Design review of an antibody Fv against an ArsR family transcriptional regulator

The target is a bacterial ArsR family transcriptional regulator: MRRLERVLQALADPTRRRILDLLAEGDLAAGEIAAHFPAISRPAVSQHLAVLREAGLVRERREGRRRIYQLEPEPLRELWEGWLARYQRFWDDRLASLKRLVESADWEGEGQEEDGGSRIPPDRGGS

The starting Fv, numbered sequentially along each chain, is: VH: EVQLVQSGAEVKKPGASVKVSCKASGYTSTSDYIHWVRQAPGQGLEWIGYIYLYDGKTTYRRKFQGRVTMTADTSTSTVYMELSSLRSEDTAVYYCARGPSGARSRGRLDYWGQGTLVTVSS VL: DVQVTQSPSSLSASVGDRVTITCRSSQSIELFKGLNFLSWYLHKPGKAPQLLIYEVSKRASGVPDRFSGSGSGTDFTLTISSLQPEDFATYYCQQNFFGPLTFGQGTKVEIK

Predicted complex (target, then binder):
């Protein structure tokens, strides 16, 4: 619960979400990350990384003088499974309703078919 | 060339513990992950967990939580897996495997040890 | 946890045959921009497993081009375009990004 709240607070910032997307494609040094954000200062990028690290969303390691950052996706999985997934039913029900509406244009009379299965929504931005 | 060399076969009684070693030779980064995977007779591959060599932090499959301990000795390039409270269903070949550094690659098991048969018999 | 399920559990084939094995995940494993962390392994009795394919379709070093992978989301396929004598083995799919790593139950490819 407190872990979930820290993760949500960390994700509230679009720069931090962008950093996570970059790290989903591979590990980066702090300087490499900062190069993607020329409009903000190096100390501001370092502060973003500290917030992400304290939320458990990134790990850091040293290689010589460089700090290398790695995405830690487990808190994102916990956010999905622990909270967001309970809401997927609303999307699944609406998709089933839309499907019925689209298909009823070809039916004689009003079919009373309902897809009772829940489906997990497509991943929309975890990287 | 990276090679992972495991300790030899073991025979144990139910309730005992076993400690299997996995020694890396050649090149292994201190930021690699070492995974453990087992195969019981007639069964498929089952992931047990990993240890992150950089900081020694571990992640275990829930089924093994409380019975498994993974440790690393970076001075000898050796990882250990200890499984306690052994049961007959723990009879299996136990493999160590490398996952390279990085979130994208840490679950890509590109080098494997030769396997260690652990037999638990009453 | 994300489960992956293979089909078929076994098959018989002759040298030269095209072989197709499917792997289905219990939920989508696709990340942003179509990235899917699905791997395939070959395992022969008495030997360690060998990585064949990672990230759905990328061949590991030294893997012949007769091995190919495809798919996204929940449905993935390993194809062996022309089966060779050394390809008779058990094949495993594996997801490796969300939660505990999970393997399929395996597909045994036997000589006909």

All structures and binding effects here are computed rather than measured, and they may be mistaken.

The first candidate is light L31T, and we'd expect it to bind more weakly than the starting design, which serves as the baseline. Light Leu31, in CDR-L1, has no consistent contact with the target at this stage, and the threonine variant cannot be placed on the target reliably. The contacts offer no explanation, and leucine stays.

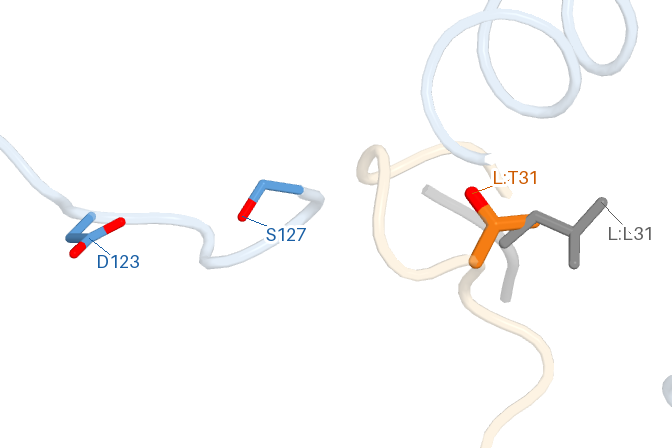
Light L31T with target Asp123 and Ser127, showing the old side chain in gray, the new one in orange and the target's residues in blue. These views use one predicted model apiece and draw its polar contacts as dashes; the description keeps to bonds found in a majority of the models.

For heavy S31W/A103V, predicted affinity falls relative to the baseline. Heavy Ser31 in CDR-H1 rests against target Arg61, and heavy Ala103 in CDR-H3 against target Leu71. With both enlarged, no dependable binding arrangement emerges. One or both sites may lack room for a bigger side chain, but the effects cannot be separated. Neither replacement is kept.

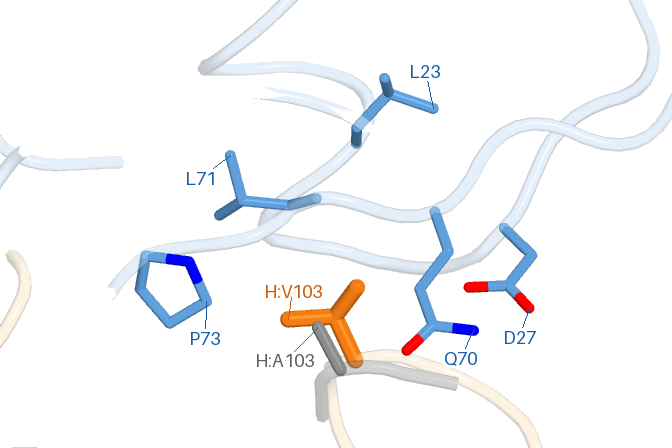
Heavy A103V, laid onto the earlier design's pose, with target Leu23, Asp27, Gln70, Leu71 and Pro73.

After light I29V/V56I, the binder is predicted to show a large gain in affinity. Neither position, in CDR-L1 and CDR-L2 respectively, touches the target consistently before or after. The Fv does shift, however: heavy Ser101 gains a hydrogen bond to target Gln70, heavy Lys57 settles against target Arg59 despite their like charges, and light Phe97 leaves target Pro73. These small changes in hydrophobic volume may act indirectly by adjusting how the loops sit, though neither can be credited alone. The pair enters the baseline.

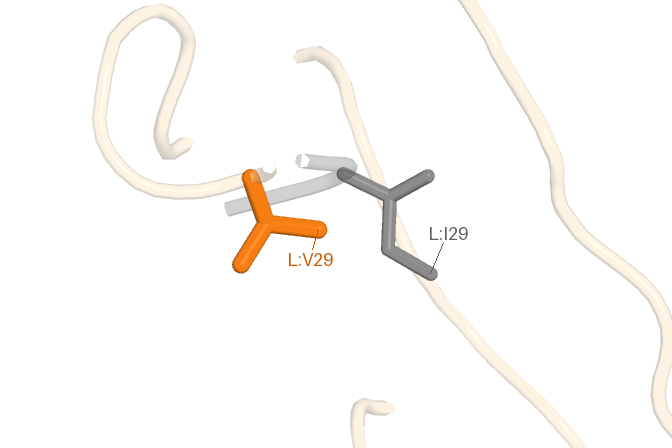
Light I29V, with no target residue near enough to be drawn.

I'd call heavy D55I a predicted loser for binding, by a wide margin. In the baseline, heavy Asp55 of CDR-H2 forms a salt bridge with Arg59 on a strand of the target. Isoleucine has no charge to offer that arginine, and the variant yields no trustworthy pose. The charge pair probably helps anchor the loop, and may also offset the repulsion between heavy Lys57 and the same arginine. Aspartate is retained.

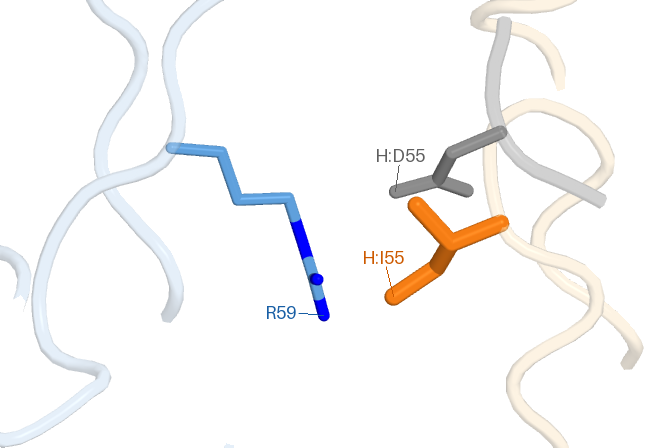
Heavy D55I with target Arg59.

Benchmarked against the baseline, light P100L ranks higher for predicted binding. This CDR-L3 position lies against Arg77, on a target helix, whether it holds proline or leucine. The new contacts appear elsewhere: the backbone of light Phe98 hydrogen-bonds to target Arg77, and heavy Arg106 meets target Pro73. Removing proline's backbone constraint plausibly lets the loop fit the helix better, while leucine preserves the nonpolar contact. The replacement is carried forward with light I29V/V56I.

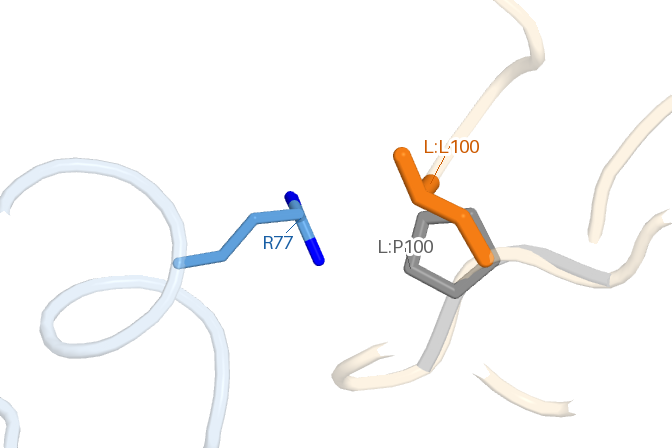
Light P100L with target Arg77.

With heavy G102T, we'd expect weaker binding than the baseline's. Heavy Gly102 in CDR-H3 hydrogen-bonds through its backbone to target Gln70, whereas threonine leans on target Asp27. The neighbouring bonds rearrange, with the backbone of heavy Ser101 now bonding to target Gln70 and that of heavy Ala103 to target Asp27. Meanwhile heavy Ser101 loses its bond to target Asp27, and heavy Tyr52 comes off target Arg59. Glycine may permit a loop shape that a branched side chain disturbs, and it stays.

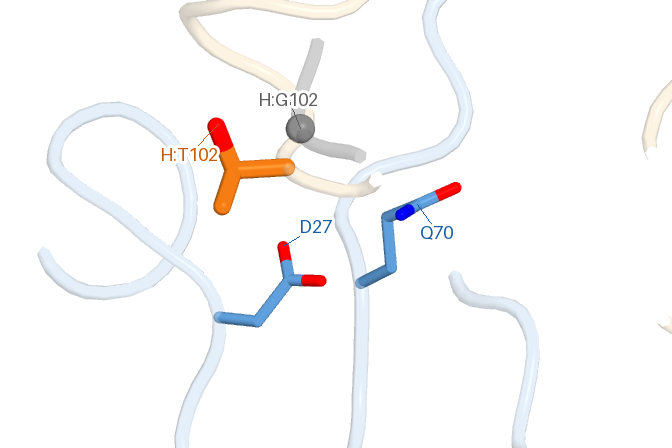
Heavy G102T with target Asp27 and Gln70.

For heavy Y54L, computed affinity drops steeply from the baseline. Heavy Tyr54 in CDR-H2 lies against target Arg61 and hydrogen-bonds to the backbone of target Arg62. Leucine keeps the first contact but cannot make the second. Target Gln70 also loses its packing with heavy Tyr33 and its hydrogen bonds with heavy Ser101 and Gly102. A flat aromatic ring suits arginine's guanidinium group, and an aliphatic side chain seems unable to hold this region in the same way. The candidate is dropped.

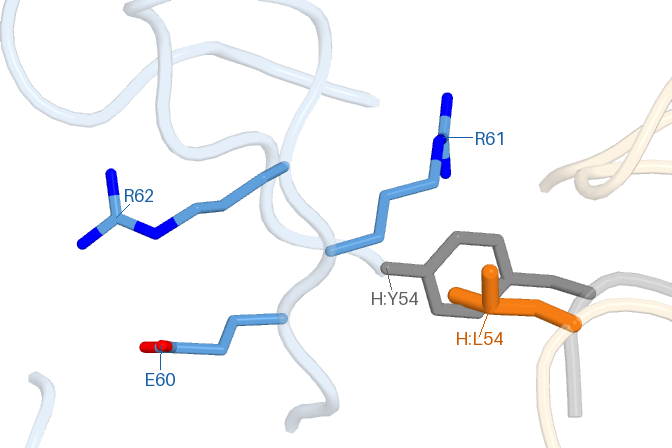
Heavy Y54L with target Glu60, Arg61 and Arg62.

After heavy T59A/light L31D, the binder is expected to lose affinity relative to the baseline. Heavy Thr59 in CDR-H2 has no regular partner, and alanine there only grazes target Glu74. Light Leu31, which in the present baseline rests on target Trp80, loses that contact as aspartate. The Fv shifts, bringing heavy Asp55 against target Arg59 but breaking the bonds from heavy Ser101 and Gly102 to target Gln70. A carboxylate is a poor match for a tryptophan face, which could explain the result, although neither replacement is tested alone. Both are discarded.

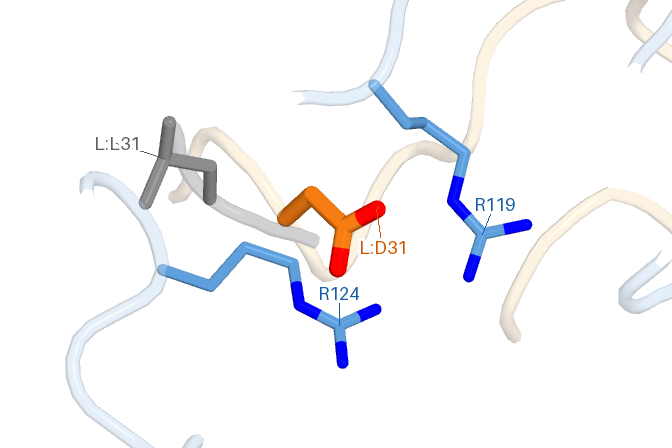
Light L31D, with the old binder laid onto the new pose and target Arg119 and Arg124 drawn.

On the predictions, I'd call heavy S31E/Y54D a major loser for binding. Both positions still touch target Arg61, but heavy Glu31 sits near the like charge of target Glu63, and heavy Asp54 lacks tyrosine's bond to the target Arg62 backbone. Further away, heavy Ser101 parts from target Gln70, heavy Ala103 from target Pro73, and light Leu35 from target Leu76. Acids might look suited to an arginine-rich strand, but repulsion, loss of the ring or both appear to outweigh any attraction. The baseline stands.

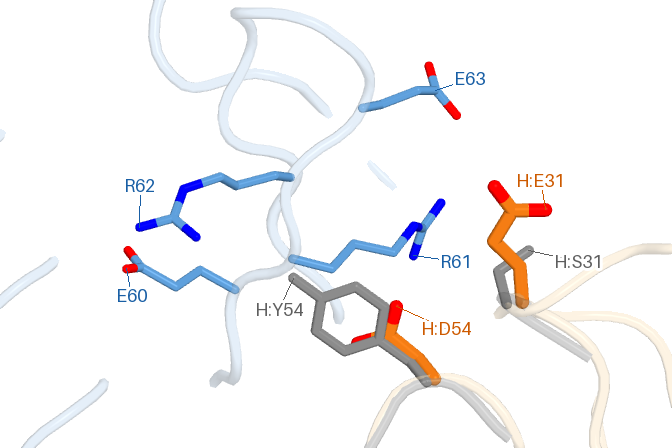
Heavy S31E/Y54D with target Glu60, Arg61, Arg62 and Glu63.

Set against the baseline, light L35W/G99F ranks lower for modelled binding. Light Leu35 in CDR-L1 contacts target Leu71 and Leu76, and tryptophan keeps these while adding target Pro73. Light Gly99 in CDR-L3 only brushes that proline, whereas phenylalanine presses against it. Yet the pose moves, and although heavy Tyr52 gains packing with target Gln70, heavy Tyr33 loses it, and the hydrogen bonds there from heavy Ser101 and Gly102 disappear. The added bulk seems to buy local contact at the expense of the heavy chain's fit. Neither replacement is adopted.

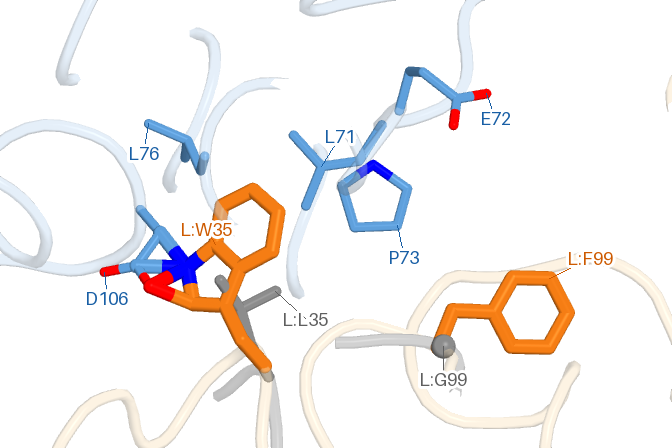
Light L35W/G99F, with the old binder laid onto the new pose and target Leu71, Glu72, Pro73, Leu76 and Asp106 drawn.

For heavy Y33I/Y54Q, we'd expect binding to be far weaker than the baseline's. Heavy Tyr33 in CDR-H1 both lies against target Gln70 and hydrogen-bonds to it, while isoleucine hardly reaches it. Heavy Gln54 stays on target Arg61 without tyrosine's bond to the target Arg62 backbone. As the Fv shifts, heavy Tyr52 switches its hydrogen bond from target Gln70 to Glu72, and heavy Ser101 loses its bonds to target Asp27 and Arg61. Removing both rings apparently unsettles the polar network, though each one's share is unknown. Both tyrosines remain.

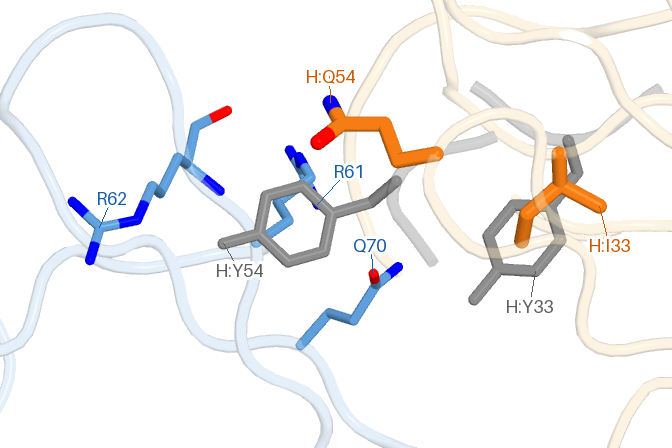
Heavy Y33I/Y54Q, with the old binder laid onto the new pose and target Arg61, Arg62 and Gln70 drawn.

With heavy Y54W, predicted affinity stays about level with the baseline. Tryptophan gives up tyrosine's hydrogen bond to the target Arg62 backbone, but lies against both target Arg61 and Arg62. Leucine also lacks that bond and fares much worse, which suggests that a broad aromatic surface matters more than the hydroxyl itself, or that extra packing can compensate for it. With no clear gain, the baseline keeps tyrosine.

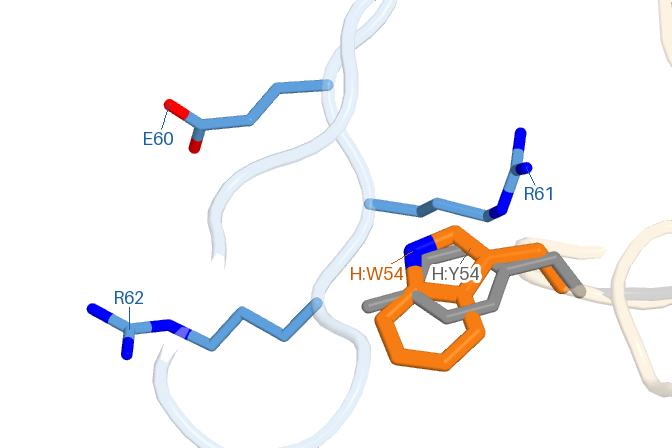
Heavy Y54W with target Glu60, Arg61 and Arg62.

After heavy Y54L/D55G, the binder shows a large computed loss in affinity. The replacements remove the ring that meets target Arg61, the hydroxyl that bonds to target Arg62 and the charge that pairs with target Arg59, and no reliable complex results. Heavy Y54L is already very costly alone, so this candidate says little about glycine's own effect. It is set aside.

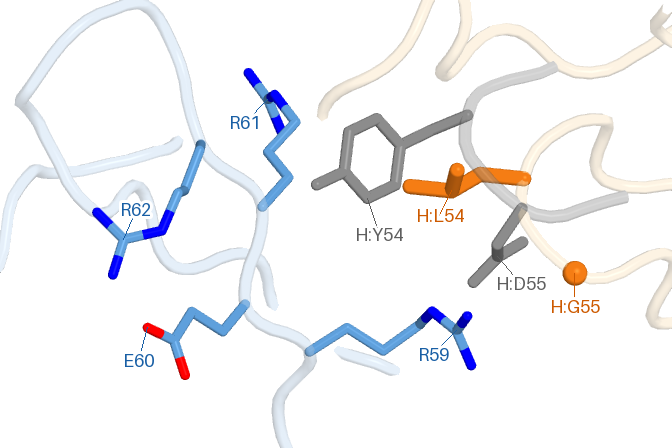
Heavy Y54L/D55G with target Arg59, Glu60, Arg61 and Arg62.

I'd call light L31R a loser for predicted binding. Where leucine sits against target Trp80, arginine makes only glancing contact with target Trp80 and Leu95. Light Leu35 picks up target Pro73 and heavy Tyr52 closes on target Gln70, but that glutamine again loses its packing with heavy Tyr33 and its bonds with heavy Ser101 and Gly102. A preference for a hydrophobic side chain would fit the threonine, aspartate and arginine results, although the threonine result comes from a design without the tryptophan contact. Leucine is kept.

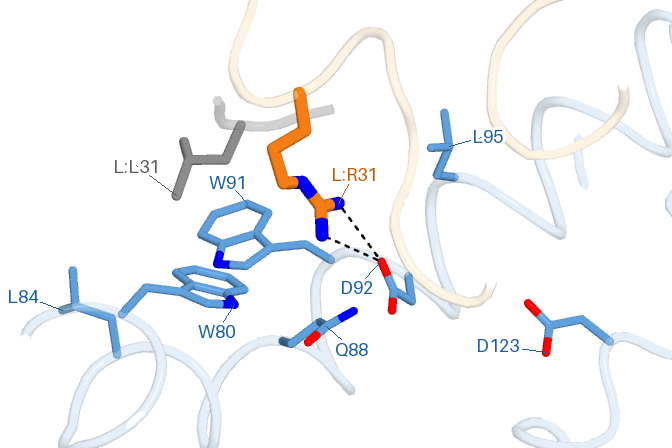
Light L31R with target residues including Trp80, Leu84, Gln88, Trp91 and Leu95.

Benchmarked against the baseline, heavy D55R/light F32T ranks far lower for predicted binding. Heavy Asp55 pairs with target Arg59, and light Phe32 in CDR-L1 covers target Trp80 and Leu84. Neither new residue holds a lasting contact, and the same interactions of heavy Tyr33, Ser101 and Gly102 with target Gln70 are lost. Reversing a charge beside arginine and taking a ring off a hydrophobic patch are both plausible causes, and this candidate cannot distinguish them. Neither is carried forward.

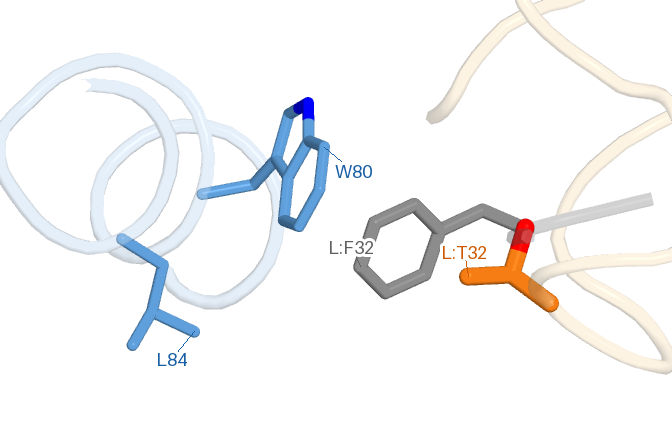
Light F32T with target Trp80 and Leu84.

The best design overall carries light I29V/V56I/P100L, has a confidently modelled interface and is predicted to bind far better than the start: VH: EVQLVQSGAEVKKPGASVKVSCKASGYTSTSDYIHWVRQAPGQGLEWIGYIYLYDGKTTYRRKFQGRVTMTADTSTSTVYMELSSLRSEDTAVYYCARGPSGARSRGRLDYWGQGTLVTVSS VL: DVQVTQSPSSLSASVGDRVTITCRSSQSVELFKGLNFLSWYLHKPGKAPQLLIYEISKRASGVPDRFSGSGSGTDFTLTISSLQPEDFATYYCQQNFFGLLTFGQGTKVEIK

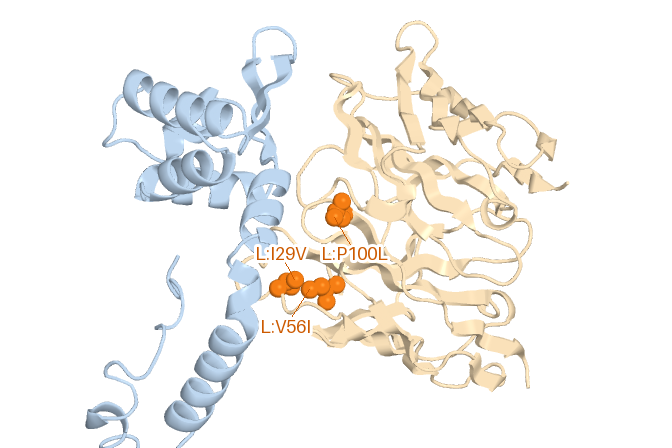
The whole final complex, with the target in pale blue, the binder in pale orange and the side chains that differ from the start as orange spheres.

The predictions favor a binder that meets this target's strands with aromatic and polar groups from the heavy chain. The clearest preferences are for a large aromatic, tyrosine or tryptophan, at heavy 54 against target Arg61, and for aspartate at heavy 55 opposite target Arg59. Target Gln70 is the hub for hydrogen bonds from heavy Tyr33, Tyr52, Ser101, Gly102 and Arg106, and many weaker candidates lose part of that network. Glycine is favored at heavy 102, and small residues more tentatively at heavy 31 and 103. Heavy Arg104 and Arg106 pair with target Glu25 and Glu72, though no candidate tests them.

On the target's helical surface, the predictions favor hydrophobic side chains from the light chain: Leu31 and Phe32 at target Trp80, light Leu35 at target Leu71 and Leu76, and light Phe97, Phe98 and Leu100 around target Arg77. Light Val29 and Ile56 are worth keeping together despite having no steady contact. The predictions argue against non-aromatic residues at heavy 54, losing the acid at heavy 55, polar or charged residues at light 31, and enlarging light 35 and 99 together, where more local contact comes with a poorer fit around target Gln70.